The target is a transcriptional regulator from Actinomycetes, possibly only one domain of it; proteins of this class bind DNA and control gene expression.

Target sequence: MRAGGAPVKERTRDTARDTARSPETLSPELLQEAAGRFGMLAATMRLHMVWVLAQGEQDVSSLAERVGGTVPAVSQHLAKLKLAGLVRSRREGRHQVYVVDDPHVAAIVAQMVAHLQGDPVEAAPVRGLGA

The site lies on target helices. One stretch runs from P28 to M40, with R46 further along, and the other runs from Q76 to A84. Between them, A35, G36, M40, L83 and A84 offer a mostly apolar surface with little side-chain bulk at the glycine and alanines. Charge surrounds it: acidic E29 and E33 on one side, basic R37, R46, K80 and K82 on the others.

The binder is an 87-residue miniprotein. Its N-terminal loop lies near P28 to A35, while its helices 3 and 4 carry most of the remaining contacts.

Starting design: SFHFLFPGIHPTADQVREILRRIYDRYPGDQELIQKLIDLVEQVIENGDKSLFQEIYDIMDEFAERNTDRESQRYLLGIVLFLDDID

Computed backbone of the complex, before any changes:
Amino acid sequence: MRAGGAPVKERTRDTARDTARSPETLSPELLQEAAGRFGMLAATMRLHMVWVLAQGEQDVSSLAERVGGTVPAVSQHLAKLKLAGLVRSRREGRHQVYVVDDPHVAAIVAQMVAHLQGDPVEAAPVRGLGA
Amino acid sequence: SFHFLFPGIHPTADQVREILRRIYDRYPGDQELIQKLIDLVEQVIENGDKSLFQEIYDIMDEFAERNTDRESQRYLLGIVLFLDDID
Repeated sequence: MRAGGAPVKERTRDTARDTARSPETLSPELLQEAAGRFGMLAATMRLHMVWVLAQGEQDVSSLAERVGGTVPAVSQHLAKLKLAGLVRSRREGRHQVYVVDDPHVAAIVAQMVAHLQGDPVEAAPVRGLGA
Repeated sequence: SFHFLFPGIHPTADQVREILRRIYDRYPGDQELIQKLIDLVEQVIENGDKSLFQEIYDIMDEFAERNTDRESQRYLLGIVLFLDDID
């Protein structure tokens, strides 16, 4: 005989009005910050750059090759992305190296790409930090 | 105080002027740097001189290195969004 749970669940939000204090709402400031960052990502070159950088750090020349842009154009997009807080940079010798090290930024871009490619959405694994 | 600067994604030129005025007033240790930023942004607004964008971004990056608070980041985001819209 087969197990098939068909649990009786709390099935509705019929009580939402009775128990609602207003559900969490987003402040206007947070909405502007979020919408602005999505606006910066709504450029095909910048979106591609963030996707590449989420997979590994690049200097400007390497990034330009990978996204098919010129060095001056990619450099200006990097300045905008950095000022928007979407990428970081550090000096390495004579050139700058750029990175997307915020897992939330990487996840936003990766999940949109996966969605459009038809990949299943997976919960982000907990990553152990090797100390 | 920040929450009413602009309702959409892209501030207008007048809203950018208000952002710059607030930065000037709220970061008195950086007023010389911010005045240069104001002068360059006004030239962009008046003349459309996009050759100034890199200098503007460099000044903003210097300001961001000096000031890491969230309010400064919000102000800089507004200016970047304006410049990107007219670029």

Structures and binding outcomes alike are computed, the latter by scoring interfaces that a model generated, and nothing here is measured. Each step alters the current lead, which changes only when a variant is predicted to bind better.

## Step 1: L77K

L77 sits on binder helix 4 and lies against target E33, G36 and A84. The mutation replaces an apolar side chain with a longer, positively charged one.

It is through L77K that the binder is modified, and its predicted affinity for the target falls steeply. The lead stays unchanged. K77 forms a salt bridge with E33 and still touches A84, but it also comes close to R37, a like charge. R70 loses its salt bridge with E33, and R74 no longer lies against that residue. The likely reason is that a charge suits this largely apolar spot poorly, and one new salt bridge does not make up for it.

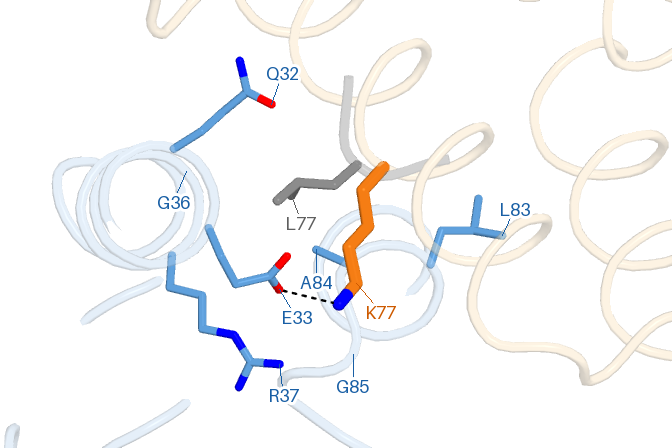
L77K on the binder, with the old side chain in gray, the new one in orange, and target residues Q32, E33, G36, R37, L83, A84 and G85 in blue. These views use one predicted model apiece and draw its polar contacts as dashes; the text counts only contacts that most of the models share.

## Step 2: V80M

V80, one turn further along helix 4, rests against target M40, K80 and L83. The mutation keeps the side chain apolar but makes it longer and more flexible.

Relative to the current lead, V80M is predicted to weaken the association with the target by a large margin, so V80 is retained. M80 touches the same three residues. Elsewhere, binder L5 gains contact with P28 and Q32, while I9 loses A35. These contacts do not explain so large a drop; the extra length may simply fit less well here.

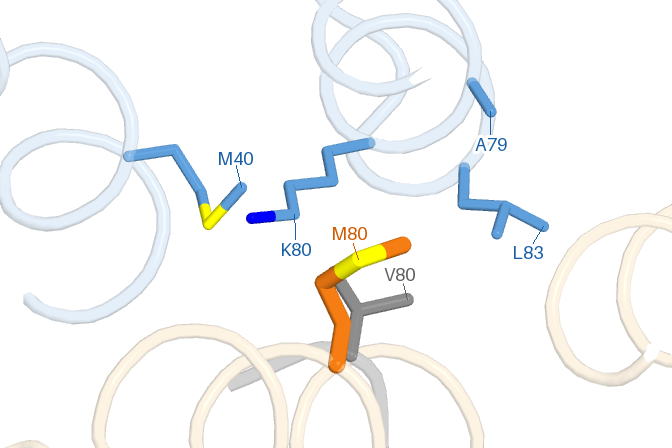
V80M on the binder, shown with target residues M40, A79, K80 and L83.

## Step 3: D84W

D84, near the end of helix 4, forms salt bridges with target R46 and K80. The mutation exchanges a small acid for a large, uncharged aromatic ring.

Given D84W, the model would expect binding that is severely diminished, and the lead carries on without it. The variant's placement on the target is not predicted reliably, so no new contacts can be read from it. Losing a negative charge that faces two basic residues is a plausible cause.

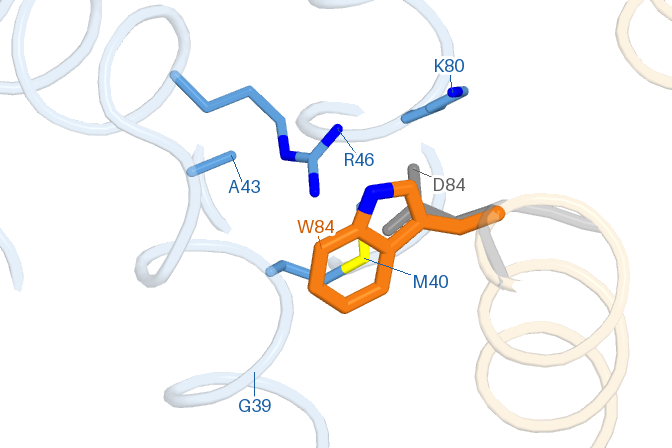
D84W laid onto the earlier design's pose, with target residues G39, M40, A43, R46 and K80.

## Step 4: D84E

The same D84, with its salt bridges to target R46 and K80, now becomes glutamate. The charge is kept and the side chain grows slightly longer.

Flag on D84E: a large predicted loss of affinity. The lead keeps D84. E84 still forms both salt bridges, L5 gains contact with P28, and I9 loses A35. The contacts therefore leave the size of the loss unexplained, though the added length may be less well accommodated.

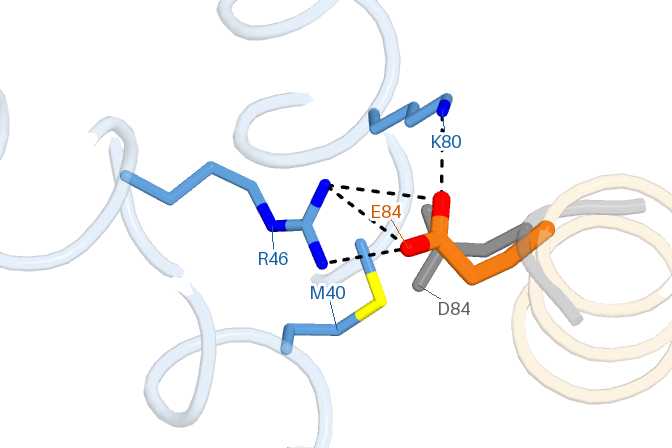
D84E on the binder, with target residues M40, R46 and K80.

## Step 5: M60F

M60 sits on binder helix 3 and lies against target L83. The mutation replaces a flexible apolar chain with a bulkier, more rigid aromatic one.

With M60F the binder is modified again, and its predicted affinity for the target falls far below that of the lead, which remains in place. F60 still meets L83, and the backbone of F2 gains a hydrogen bond to E29, but I9 loses its contact with A35. One reading is that the rigid ring fits less easily beside L83 than methionine does.

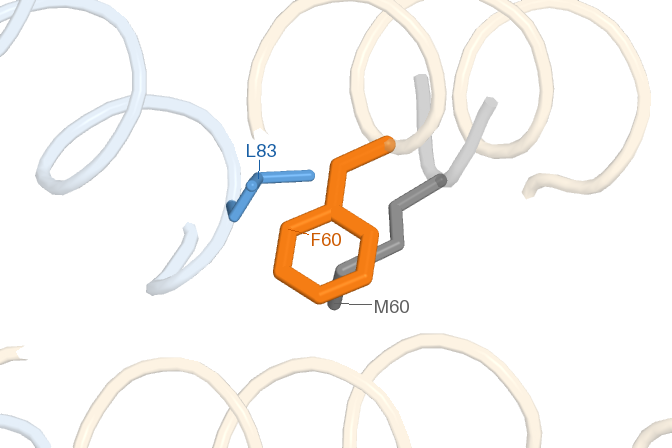
M60F on the binder, with target residue L83.

## Step 6: R70K

R70, at the start of the contacting part of helix 4, forms a salt bridge with target E33. The mutation preserves the positive charge on a different side chain.

Relative to the current lead, R70K is not predicted to alter the association with the target. It brings no gain, so R70 stays. K70 makes no lasting contact with the target in the model. Its positive charge nevertheless remains in an acidic neighborhood, which may be why the lost salt bridge costs so little.

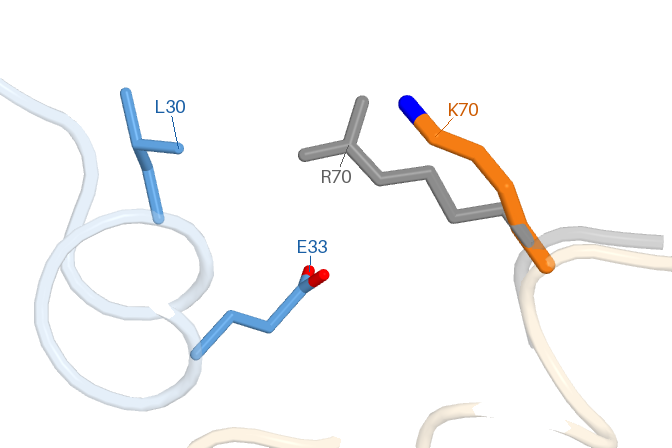
R70K on the binder, with target residues L30 and E33.

## Step 7: R74Q + L77S

Two helix 4 residues change together. R74 lies against target E33 and forms a salt bridge with it; L77 covers E33, G36 and A84. The first mutation removes a charge, and the second replaces a bulky apolar side chain with a small polar one.

Given R74Q + L77S, the model would expect binding that is greatly diminished, and neither mutation is kept. Q74 still touches E33 but without the salt bridge, and S77 only grazes M40 and A84. The whole binder shifts: Y57 loses Q76 and A79, I9 loses A35, and R70 moves close to the like-charged R37. Q73 and L76 pick up G85 and L83. Lost charge pairing and lost apolar bulk are both plausible causes, but the pair cannot be separated.

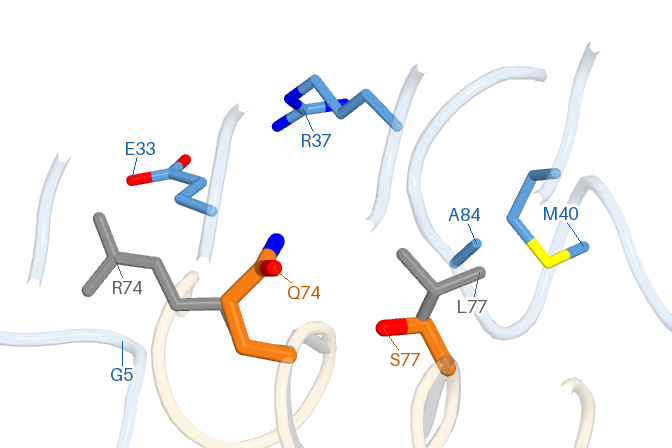
R74Q + L77S, with the old binder laid onto the new pose and target residues G5, E33, R37, M40 and A84.

## Step 8: F2N

F2 lies in the binder's N-terminal loop, where it only brushes target Q32. The mutation swaps a large apolar ring for a small polar side chain.

Flag on F2N: a predicted gain in affinity. The variant becomes the current lead, and N2 is carried forward. N2 has no lasting contact with the target, so the contacts do not account for the gain. A polar residue may suit this barely engaged position better than an exposed aromatic ring.

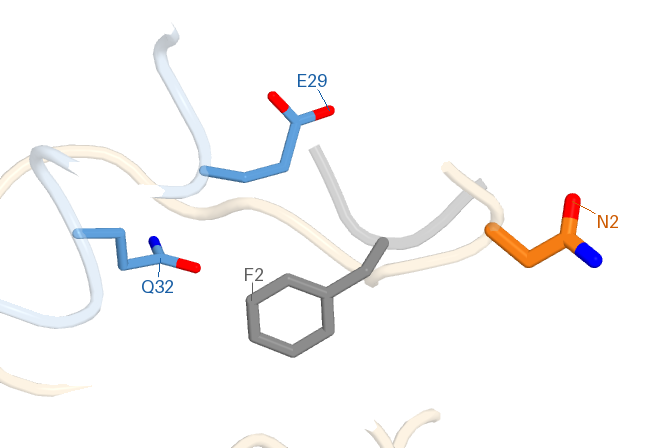
F2N on the binder, with target residues E29 and Q32.

## Step 9: H3E

H3 is the next loop residue and has no lasting contact with the target. The mutation introduces a negative charge.

H3E modifies the binder's loop, and its predicted affinity for the target holds steady. The lead keeps H3. E3 now lies against target E29, also an acid, so the benefit of a new contact may be offset by the pairing of like charges.

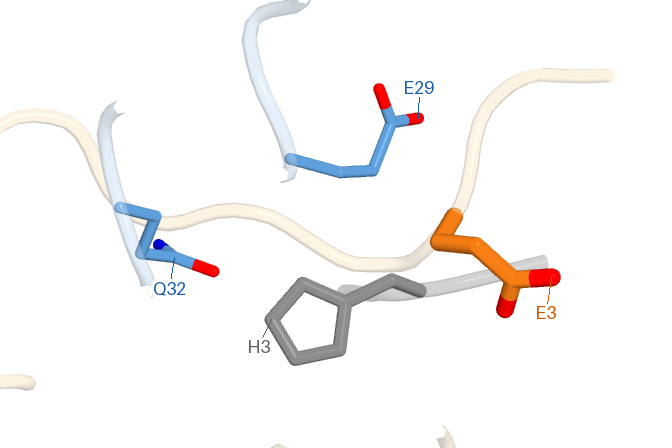
H3E on the binder, with target residues E29 and Q32.

## Step 10: I9M + L77A

I9, in the loop, lightly touches target A35 and G39. L77 lies against E33, G36, R37 and A84. One mutation exchanges apolar side chains of different shape; the other trims leucine to alanine.

Relative to the current lead, I9M + L77A is predicted to weaken the association with the target strongly, and both original residues stay. M9 rests on G39, while A77 reaches M40 and A84. The binder shifts, losing the salt bridges from D61 to K82 and from D87 to K80, along with Y57's contact with A79. Q73 and L76 gain contacts with A84, G85 and L83. Reduced apolar bulk at 77 may contribute, but the share of each mutation is unknown.

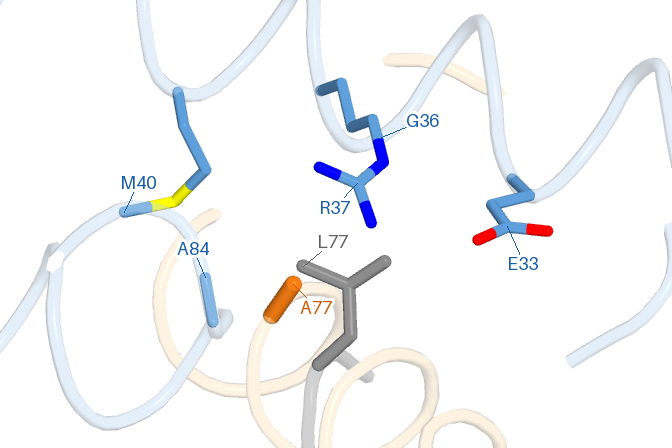
The L77A part of the double mutation, with target residues E33, G36, R37, M40 and A84.

## Step 11: L5M

L5, in the N-terminal loop, lies against target E29 and Q32. The mutation keeps an apolar side chain and makes it more flexible.

Given L5M, the model would expect binding that is unaltered, and L5 is retained. M5 keeps both neighbors and adds P28. The two side chains are similar in character, which fits the absence of a predicted effect.

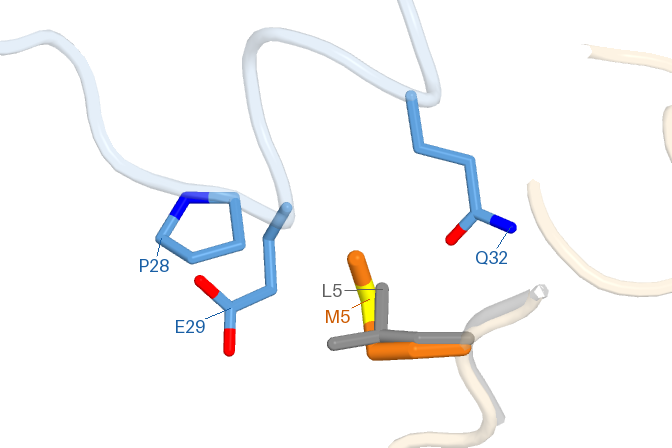
L5M on the binder, with target residues P28, E29 and Q32.

## Step 12: R74L + L76A

R74 again pairs with target E33 through contact and a salt bridge, while L76 grazes L83. Here the arginine becomes apolar and the leucine is shortened.

Flag on R74L + L76A: a predicted loss of affinity, plain but not among the largest. The lead is unchanged. L74 still touches E33, and A76 still grazes L83. The clearest difference is the missing salt bridge to E33, a likely contributor, although the two mutations are not tested apart.

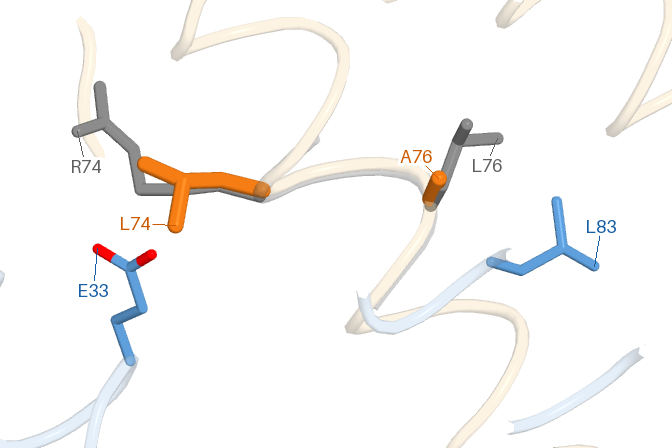
R74L + L76A on the binder, with target residues E33 and L83.

## Step 13: R70M

R70 contacts target E33 and forms a salt bridge with it. The mutation keeps a long side chain but removes its charge.

R70M modifies the binder, and its predicted affinity for the target falls, so R70 remains in the lead. M70 does no more than skim E33. Set beside R70K, which keeps the charge and is predicted to be neutral, this suggests that a positive charge matters here more than a particular contact.

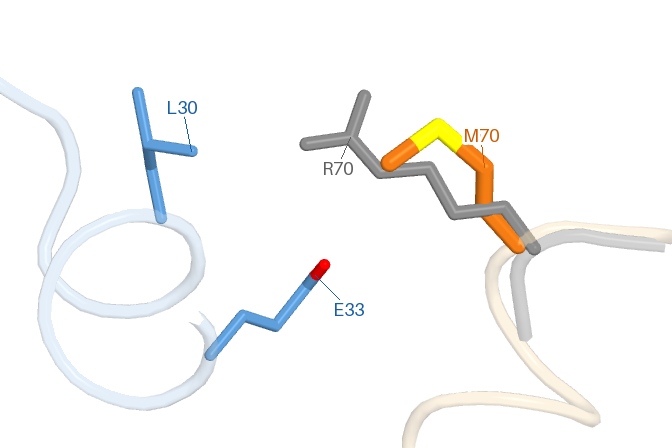
R70M on the binder, with target residues L30 and E33.

## Step 14: D61N + R70L

D61, on helix 3, contacts target K82 and forms a salt bridge with it; R70 does the same with E33. Both mutations remove charge.

Relative to the current lead, D61N + R70L is predicted to weaken the association with the target by a wide margin, and neither is carried forward. N61 turns to L83, and L70 has no lasting contact. L77 loses G36, while the backbone of F4 gains a hydrogen bond to Q32. Losing two salt bridges at once is a reasonable explanation, with no way to divide the cost.

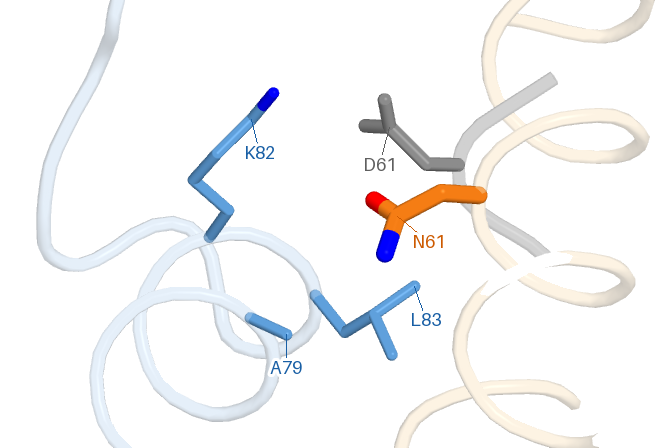
The D61N part of the double mutation, with target residues A79, K82 and L83.

## Step 15: I9W + M60Y

I9 lightly touches target A35 and G39, and M60 lies against L83. Both residues become large aromatics.

Given I9W + M60Y, the model would expect binding that is much diminished, and the lead keeps I9 and M60. The new pose is too uncertain to yield contacts for either residue. Added aromatic bulk may be hard to accommodate, but which mutation does more harm is unclear.

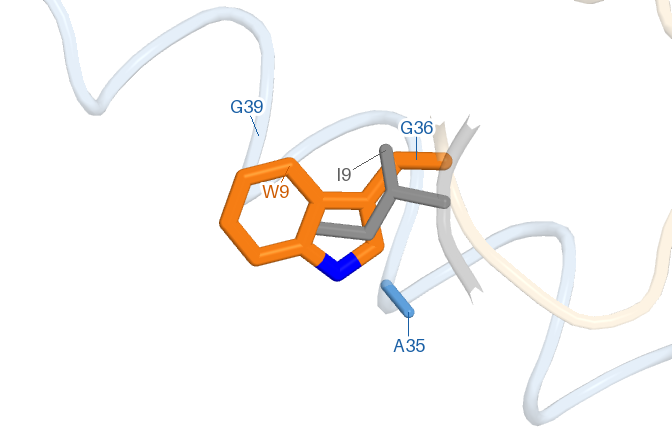
The I9W part of the double mutation, laid onto the earlier design's pose, with target residues A35, G36 and G39.

## Step 16: F4P + Y57F

F4, in the loop, brushes target Q32. Y57, on helix 3, lies against Q76, A79, K80 and L83. The first mutation brings in proline; the second removes a hydroxyl and leaves the aromatic ring.

Flag on F4P + Y57F: a predicted gain in affinity. The variant becomes the current lead, with both mutations carried forward alongside N2. The backbone of P4 forms a hydrogen bond to Q32, and F57 keeps all four of Y57's contacts. The new bond may help, as may a less polar ring, but the gain belongs to the pair.

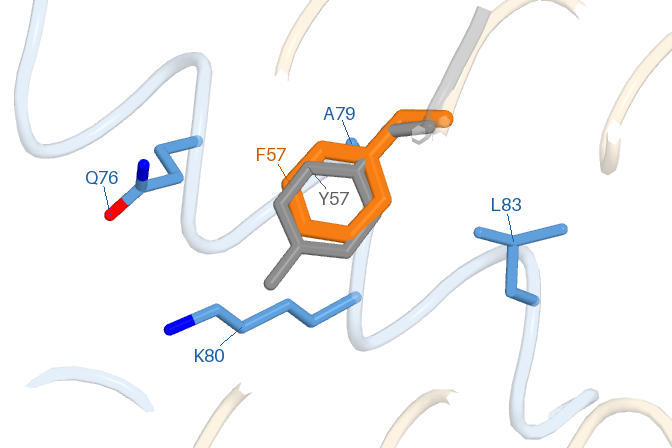
The Y57F part of the double mutation, with target residues Q76, A79, K80 and L83.

## Step 17: L81V

L81, on helix 4, lies against target G36 and M40. The mutation shortens an apolar side chain.

L81V modifies the binder, and its predicted affinity for the target holds steady; L81 stays. V81 keeps G36 but not M40. D84 picks up contact with M40 and L77 with R37, while R70 no longer rests against E33. These small exchanges may balance out.

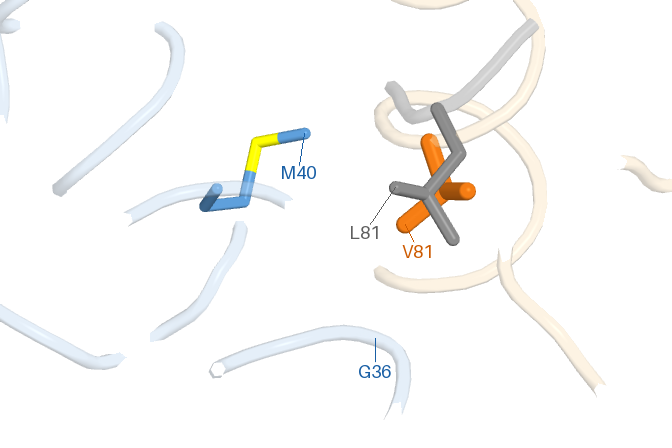
L81V on the binder, with target residues G36 and M40.

## Step 18: D61A + L81F

D61 forms a salt bridge with target K82, and L81 covers G36 and M40. The first mutation removes a charge, and the second adds an aromatic ring.

Relative to the current lead, D61A + L81F is predicted to weaken the association with the target heavily, and it is set aside. A61 merely grazes L83. F81 keeps G36 and M40 and adds G39, and L77 gains R37, but I9 loses A35, R70 loses its contact with E33, and R74 loses E29. The missing salt bridge to K82 is a likely contributor; the part played by F81 is unresolved.

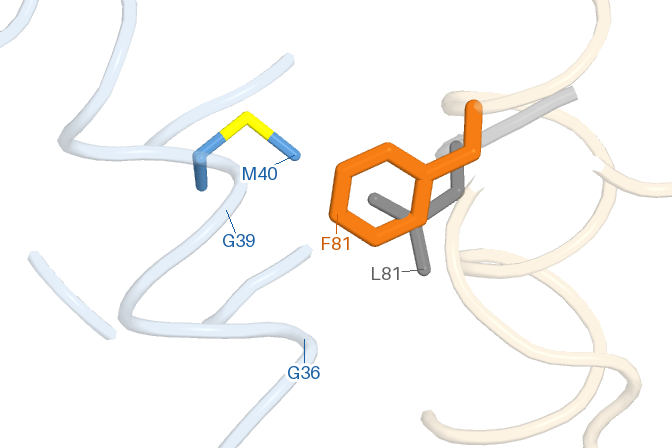
The L81F part of the double mutation, with target residues G36, G39 and M40.

## Step 19: L77V + V80A

L77 lies against target E33, G36 and A84, and V80 against M40, K80 and L83. Both mutations shorten apolar side chains.

Given L77V + V80A, the model would expect binding that is far weaker, and the lead keeps both residues. V77 retains G36 and A84 but loses E33, and A80 only skims M40 and L83. Q73 gains hydrogen bonds to R37 and to the backbone of L83, yet I9 loses A35 and R70 loses contact with E33. Less apolar bulk at the center is the likely cause, shared between the two in unknown proportion.

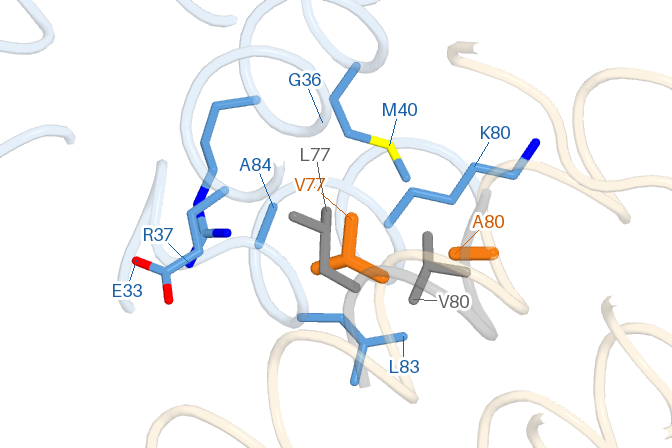
L77V + V80A on the binder, with target residues E33, G36, R37, M40, K80, L83 and A84.

## The best design

The best design overall is the lead from step 16. It differs from the start by F2N, F4P and Y57F, and is predicted to bind far better than the starting design.

Final sequence: SNHPLFPGIHPTADQVREILRRIYDRYPGDQELIQKLIDLVEQVIENGDKSLFQEIFDIMDEFAERNTDRESQRYLLGIVLFLDDID

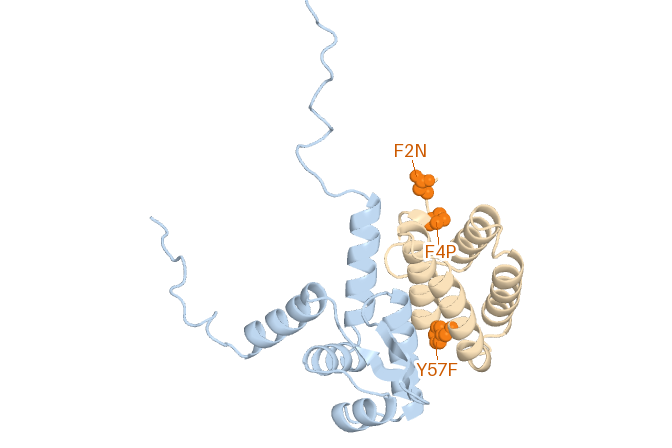
The whole final complex, with the target in pale blue, the binder in pale orange, and the side chains that differ from the start as orange spheres.

## What this target wants from a binder

The predictions favor an apolar center on helix 4. Position 77 calls for leucine: lysine is predicted to be much worse alone, and serine, alanine and valine each appear in much weaker pairs. Position 80 favors valine over methionine, with alanine doubtful because it was tried only in a pair. Position 81 tolerates leucine or valine; phenylalanine remains unresolved.

On helix 3, the predictions favor methionine at 60 over phenylalanine, and an aromatic ring at 57, where phenylalanine is compatible with the best design.

Around this center, charges should complement the target. A positive charge at 70 suits E33, whether arginine or lysine, and arginine at 74 appears useful for the same reason. Aspartate at 84 faces R46 and K80, and even glutamate is predicted to be much worse there. Aspartate at 61 probably matters for K82, though its replacements were tested only in pairs.

In the loop, asparagine is favored at 2, proline at 4 belongs to a favorable pair, and position 5 accepts leucine or methionine. Isoleucine at 9 is the safer choice, since its replacements appear only in weaker pairs. The main things to avoid are a charge at 77, lost positive charge at 70, and added size at 60, 80 or 84. Preserved contacts alone do not guarantee a good prediction.